Q: The target is a putative head tail joining protein, with this sequence: MIVSLEEIKEYLRLEADYKEDDNLLLSLLKAAEEDLENRTGKVFNETNKSELVSLYVKMYVAEQYEKRGATESNSEKVRFVLESIISQISICSRY

The starting minibinder is: MSRKKLIKAMKEFIKKQKKLINFGDDEEYIEKLKKFLEEQQKLAKEAEKDPDWPDDIVKTVKEAAKMTDKILKAAQARHAKKNQ

Modelled complex:
């Protein structure tokens, strides 16, 4: 797992003991990892992950989680940042 | 995702980009960096004209392009030194 449940809760500013969305967050974390693997052709884990990989997963989950009830959308701009991270990871394919 | 969180994420991307300044130096790596920089510069120009893109977000796009340019120049310098 690239980003732990505790780490993503901190990123989303959720209380550590708030457990109502744990299954959703775990599903989104898995989806982010699968998306990253599909786009880069690499499997990441705690041993080979980088700071860019972690940022990608956090942003992916935050966008999916927060847009469920958000009235404000920056989806196009978030997508640009996600694509920028993918471009950098792909350029550095040996990460 | 809010505007504040997006700007913070872009600044974190730039900071993490900077850690790659010494990563690669072959022609394929350099060519890929050139194409990435061109894409970032194109978006910056388009975003400046688009009222849906706030100035502070456009500024972060420009900052990311400047970091890519620094990485490219460092890679080019290492490539040239390799060929001496």
């Amino acid at each position: 797992m690239i980003v732990s449940l505790e780490e993503i809760k901190e990123y989303l500013r959720l209380e550590a003991d708030y457990k109502e969305d744990d299954n959703l967050l775990l599903s989104l974390l898995k989806a982010a990892e699968e998306d990253l693997e599909n786009r880069t052709g690499k499997v990441f884990n705690e041993t080979n992950k980088s700071e860019l990989v972690s940022l990608y997963v956090k942003m992916y989950v935050a966008e999916q989680y927060e847009k469920r009830g958000a009235t404000e959308s920056n989806s196009e701009k978030v997508r640009f940042v996600l694509e920028s991270i993918i471009s950098q990871i792909s350029i550095c394919s040996r990460y | 995702m809010s505007r504040k969180k997006l700007i913070k994420a872009m600044k974190e991307f730039i900071k993490k980009q900077k850690k790659l300044i010494n990563f690669g130096d072959d022609e394929e790596y350099i060519e890929k960096l050139k194409k990435f920089l061109e894409e970032q510069q194109k978006l910056a120009k388009e975003a400046e004209k688009d009222p849906d893109w706030p100035d502070d977000i456009v500024k972060t796009v420009k900052e990311a392009a400047k970091m890519t340019d620094k990485i490219l120049k460092a890679a080019q310098a290492r490539h040239a030194k390799k060929n001496q």

All structures and outcomes here come from prediction rather than measurement.

What are the binder mutations F23->L and L33->R together likely to do to binding?

A: Likely diminish it. In the starting design, binder F23 rests against target C92, and L33, in the second helix, against target I91. The mutant cannot be placed on the target with confidence. A charged arginine is plausibly a poor partner for isoleucine, though this pair does not separate the two mutations. The start remains the working design.

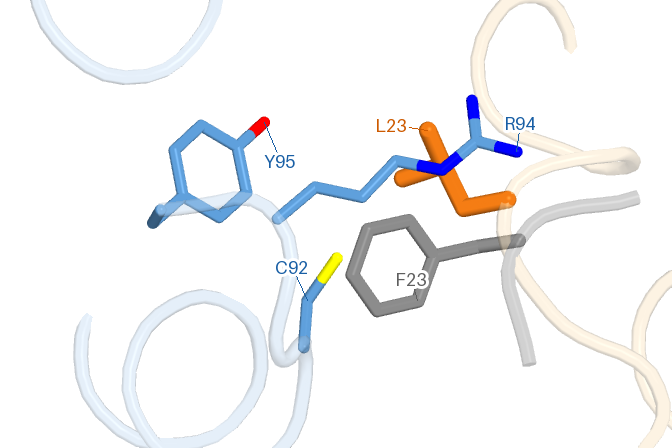
F23->L near target C92, R94 and Y95, with the old side chain gray, the new one orange and target residues blue. Each close-up shows one of several predicted models, with close polar atoms joined by dashes; the text follows the consensus of the predictions, so the two can differ.

Q: Is the mutant with M10->V and E12->I predicted to bind more strongly?

A: No, it appears to bind more weakly. Both positions lie in the binder's first helix, where M10 meets target F80 and V81, and E12 lies against target L55. No reliable arrangement emerges for the mutant. Valine may lack methionine's reach, and two side chains that branch close to the backbone may make the helix less stable.

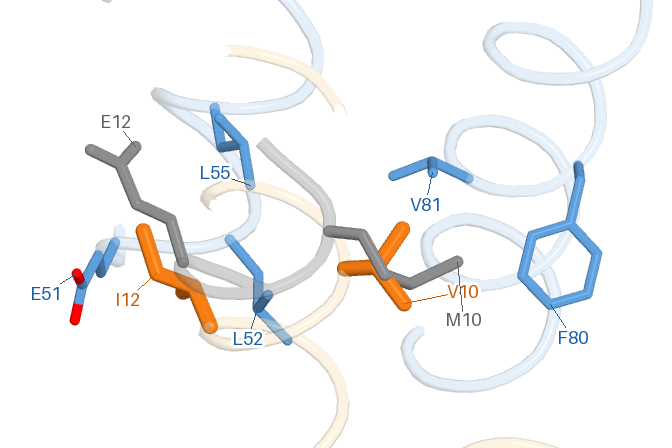
E12->I and M10->V with target E51, L52, L55, F80 and V81.

Q: Is the mutant with K16->I and F23->L expected to be a stronger binder than the working design?

A: Yes, it is predicted to be far stronger, and it becomes the working design. In the first helix, I16 touches target E51 and L52 as lysine did, but a nonpolar side chain probably suits the leucine better. In the following loop, L23 keeps the contact with target C92 and adds Y95. Nearby, binder D26 and E28 gain salt bridges to target R94, and D26 gains a hydrogen bond to target Y95. Either mutation, or both, could be responsible.

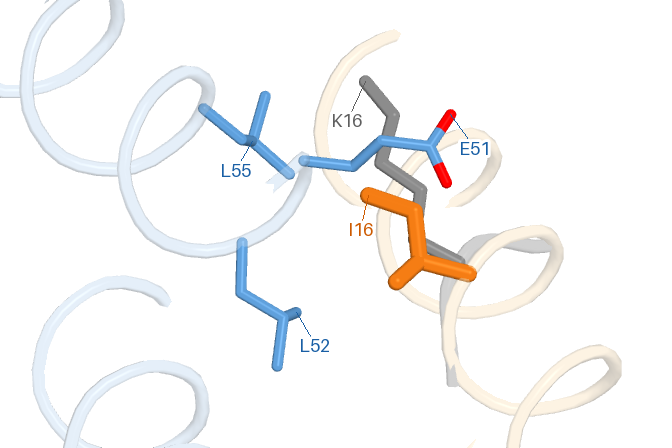
K16->I with target E51, L52 and L55.

Q: What is the net effect on binding of I16->K with K32->W?

A: A large predicted loss. Binder I16 sits against target E51 and L52, and K32 against target I91, while the mutant has no dependable placement. Restoring lysine may undo a useful nonpolar contact, and tryptophan may crowd the second helix's contact with the target, but their shares are unknown.

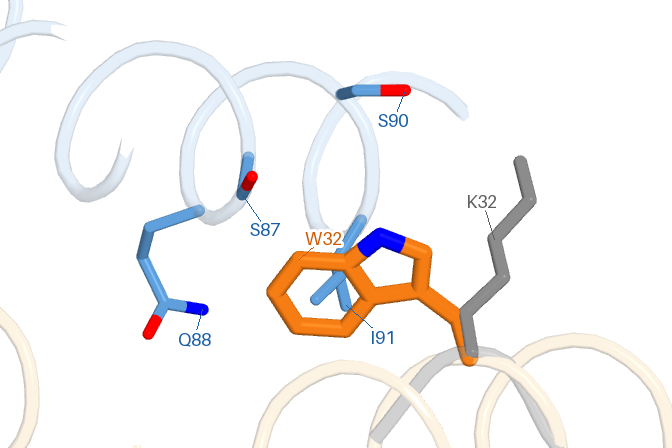
K32->W, with the mutant laid onto the earlier design's pose, beside target S87, Q88, S90 and I91.

Q: What are M1->T and F13->K likely to do to binding?

A: Likely diminish it greatly. Binder M1 nestles among target M59, A62, E63 and V78, with backbone hydrogen bonds to target E63 and N74. F13, in the first helix, contacts target L52, S84, I85 and Q88. The mutant yields no trustworthy complex. Threonine probably fills less space than methionine, and lysine would put a charge where an aromatic ring covered nonpolar side chains.

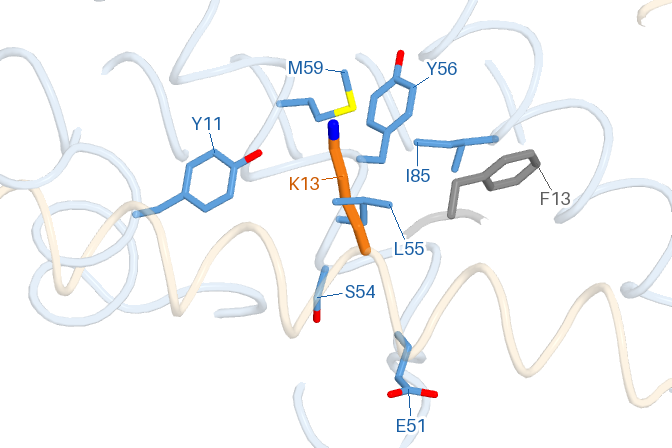
F13->K, with the mutant laid onto the earlier design's pose, among target Y11, E51, S54, L55, Y56, M59 and I85.

Q: Is the K8->E mutant predicted to bind more strongly?

A: No, it appears comparable, and it is not kept. K8, in the binder's first helix, has no steady partner, and glutamate only grazes target R13. Binder K5 meanwhile loses its salt bridge to target E66. A negative charge suits an arginine neighbor, but so faint a contact may offer little.

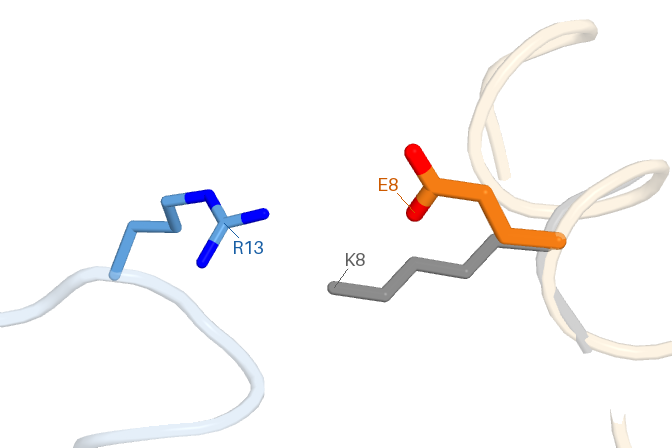
K8->E beside target R13.

Q: Should the mutant with D25->T and L43->D be a stronger binder than the working design?

A: No, it is predicted to be equivalent, so the working design stands. Binder loop position 25 brushes target Y95 with either side chain. In the second helix, D43 lies against target F80 as leucine did, and binder D50 comes near the like charge of target E76. Aspartate is normally a poor match for a phenyl ring, so the leucine may be contributing little.

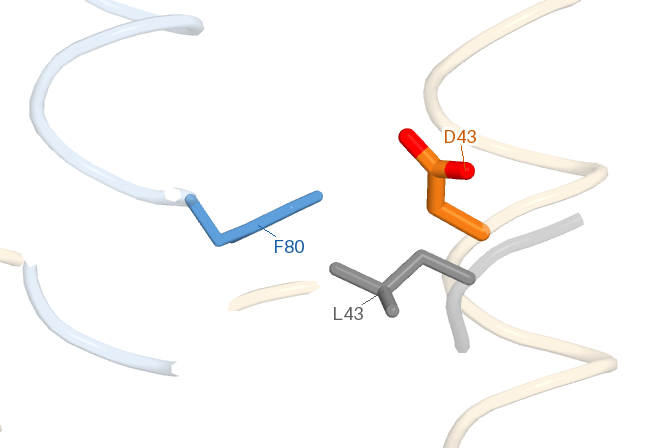
L43->D beside target F80.

Q: What is the net effect on binding of G24->S with T60->V?

A: A net loss is predicted. In the binder's loop, S24 makes fuller contact with target Y95 than glycine did, while position 60, in the third helix, has no steady target contact either way. However, binder Q17 loses its hydrogen bond to target Q88, and D26 its salt bridge to target R94. Glycine may permit a loop shape that serine disfavors, although an indirect effect of valine is also possible.

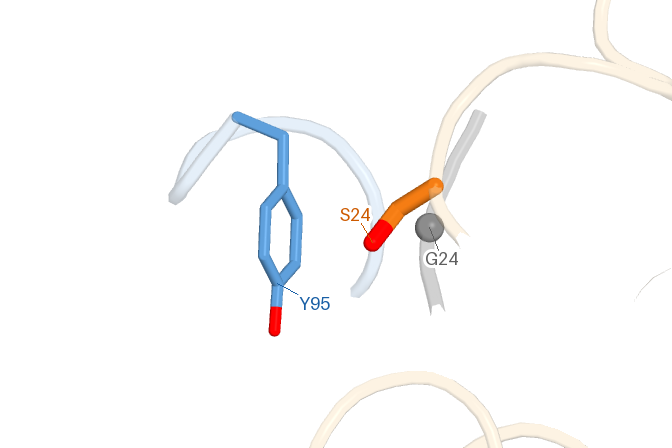
G24->S beside target Y95.

Q: What is L6->W likely to do to binding?

A: Likely diminish it sharply. L6, early in the binder's first helix, fits against target K77, V78 and V81. With tryptophan there, the binder finds no convincing position on the target. This single mutation shows that the site is sensitive, probably because the double ring is too large for the space.

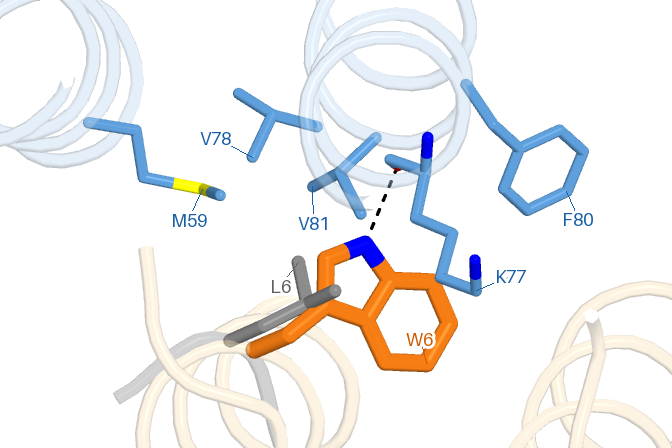
L6->W among target M59, K77, V78, F80 and V81.

Q: Is the mutant with L6->A and E28->D predicted to bind more strongly?

A: No, it appears to bind far more weakly, and its contacts are too uncertain to describe. Alanine would remove most of the side chain that meets target K77, V78 and V81. Binder E28 lies along target R94 and forms a salt bridge with it, and aspartate keeps that charge with less reach. Either shortening could matter.

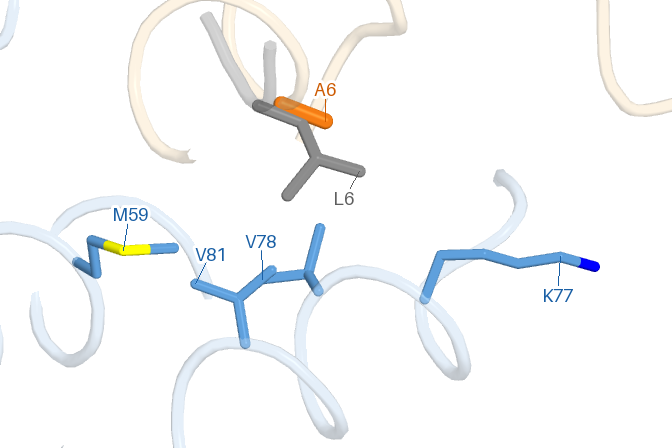
L6->A among target M59, K77, V78 and V81.

Q: Is the mutant with K32->E and W53->Y expected to be a stronger binder than the working design?

A: No, it is predicted to be much weaker. Binder position 32 still touches target I91, loop position 53 still touches target K77, and binder I57 gains a contact with that same lysine. The contacts do not explain the loss.

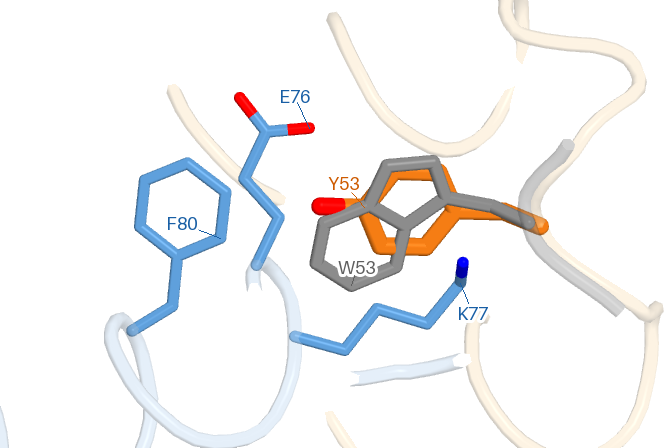
W53->Y with target E76, K77 and F80.

Q: What is the net effect on binding of D26->N with T60->V?

A: A large computed loss. Binder D26 has a salt bridge to target R94 and a hydrogen bond to target Y95, and neutral asparagine keeps neither. Binder Q17 also loses its hydrogen bond to target Q88, L23 its contact with target Y95, and E28 its salt bridge to target R94, though I57 gains target K77. Position 60 still has no steady partner. The loop's negative charge seems to anchor this region, but T60->V has now appeared in two poorer mutants and may share the blame.

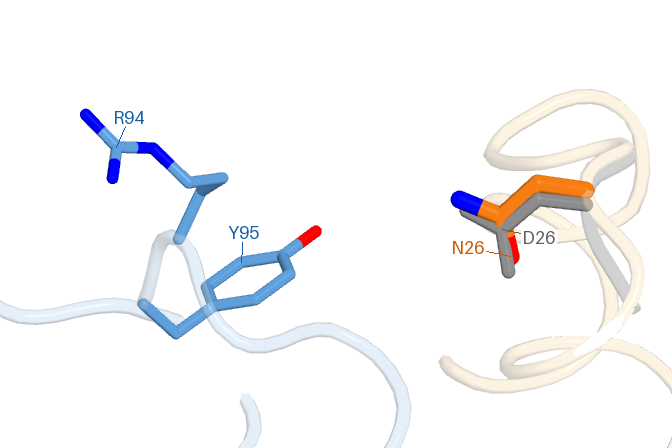
D26->N with target R94 and Y95.

Q: What is L43->G likely to do to binding?

A: Likely enhance it, and this mutant becomes the working design. Leucine leans on target F80, whereas glycine hardly reaches it, and binder D50 moves near the like charge of target E76. Those contacts do not account for a gain. Removing the side chain may let the binder settle more comfortably around the ring, in a way that aspartate did not.

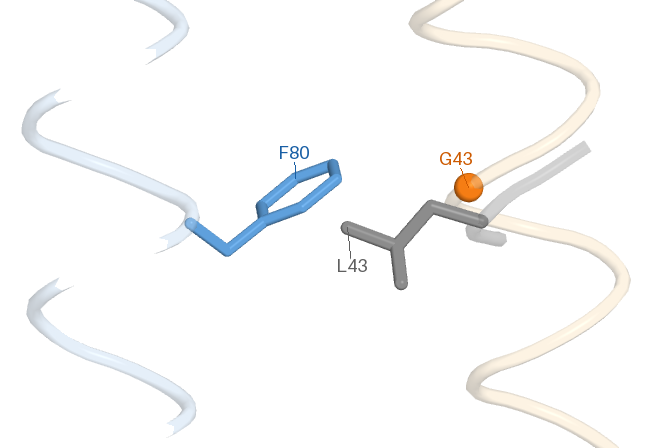
L43->G beside target F80.

Q: Is the mutant with E12->R and L20->R predicted to bind more strongly?

A: No, it appears comparable, and neither mutation is kept. In the first helix, R12 turns a repulsion with target E51 into a salt bridge and still touches target L55. R20 meets target L52, whereas leucine met Q88 and C92. Binder W53 and I57 gain contacts with target E76 and K77 respectively, but L6 loses target V81 and Q17 loses its hydrogen bond to target Q88. The gains and losses may cancel.

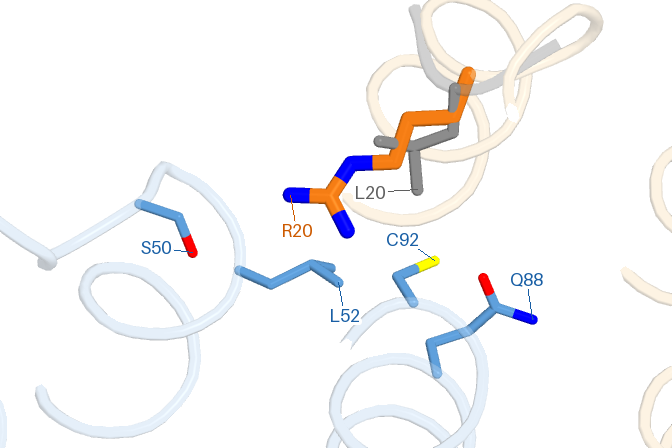
L20->R with target S50, L52, Q88 and C92.

Q: Should the mutant with L23->D and F36->W be a stronger binder than the working design?

A: No, it is predicted to be far weaker. Binder D23 keeps target C92 and adds hydrogen bonds with target S93, but gives up Y95. In the second helix, W36 retains target S84, S87 and I91 but loses Q88. Binder Q17 also loses its hydrogen bond to target Q88, and D26 its bonds to target R94 and Y95. The new hydrogen bonds apparently cannot make up for the network that is lost, whichever mutation disturbs it.

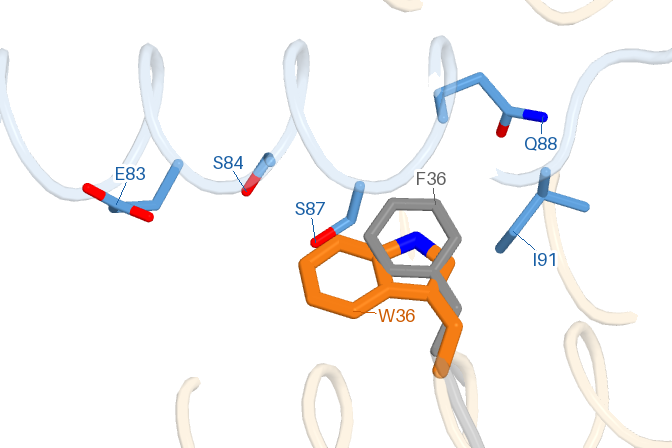
F36->W with target E83, S84, S87, Q88 and I91.

Q: What is the net effect on binding of L6->Q?

A: A net loss is expected. Leucine touches target K77, V78 and V81, and glutamine keeps only V78. Binder K5 loses its hydrogen bond to the backbone of target Y11, although M1 gains a backbone hydrogen bond to target E66 and W53 reaches target E76. Glutamine is close to leucine in size but polar. Taken with the tryptophan and alanine mutants, this suggests that the site needs both moderate size and nonpolar character.

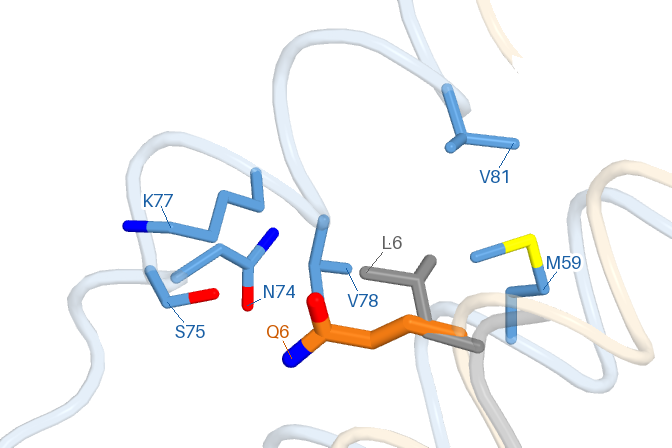
L6->Q among target M59, N74, S75, K77, V78 and V81.

Q: What are K8->E and A64->M likely to do to binding?

A: Likely enhance it, and both are kept. In this working design, binder K8 sits near the like charge of target R13, and glutamate forms a salt bridge there instead. In the third helix, M64 just reaches target S84, where alanine had no steady contact. Binder W53 and I57 gain target E76 and K77 respectively, while L6 loses target V81 and K5 nears the positive target R13. K8->E alone made no clear difference before L43->G was present, so the gain may come from methionine, the changed setting or the combination.

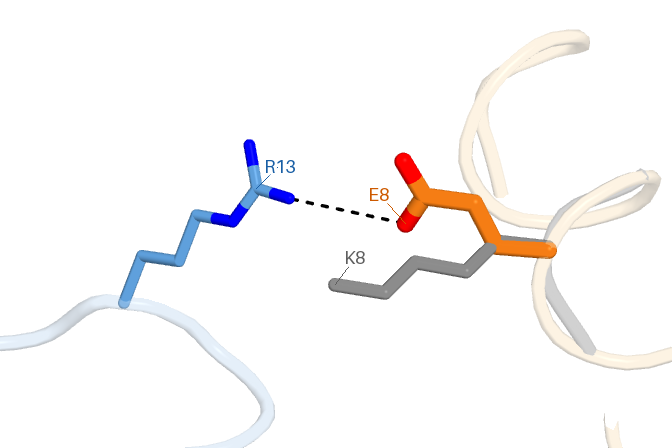
K8->E with target R13.

Q: Which design is the best overall?

A: The one carrying K8->E, K16->I, F23->L, L43->G and A64->M. It is predicted to bind far more strongly than the start, and its interface is modelled with confidence. Its sequence is: MSRKKLIEAMKEFIKIQKKLINLGDDEEYIEKLKKFLEEQQKGAKEAEKDPDWPDDIVKTVKEMAKMTDKILKAAQARHAKKNQ

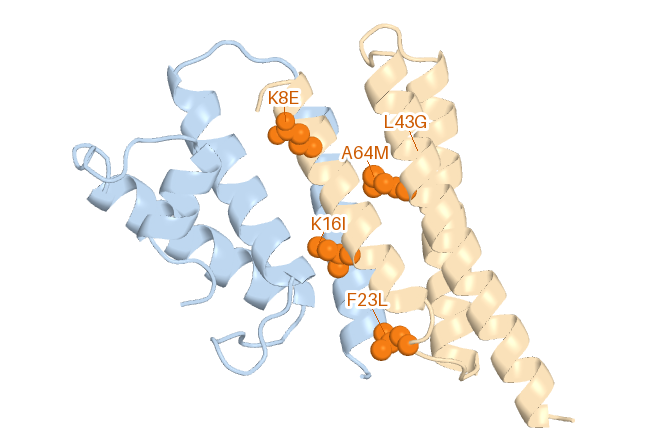
The whole final complex, with the target pale blue, the binder pale orange and the side chains that differ from the start as orange spheres.

Q: What does this target want from a binder?

A: The predictions favor a nonpolar face along the binder's first helix, covering target L52, L55, M59, V78 and I85. The clearest case is leucine at binder position 6. M1, F13 and I16 are also favored, though on evidence from paired mutations. In the second helix, binder Y29, K32, L33 and F36 gather around target I91, and in the loop beyond, W53 lies against target K77.

At the target's C-terminal end, the predictions favor binder L23 against target C92 and Y95, glycine at 24, and acidic side chains at 26 and 28 facing target R94. They prefer glycine to leucine at binder position 43, beside target F80, and favor glutamate at 8, facing target R13, in the company of G43 and M64.

They argue against a bulky, tiny or polar side chain at binder position 6. Less certainly, they disfavor charges at 13, 23 or 33, tryptophan at 32 or 36, glutamate at 32 paired with tyrosine at 53, and removing the charge at 26. Added contacts tend not to pay when they cost the binder's loop its hold on target R94 and Y95.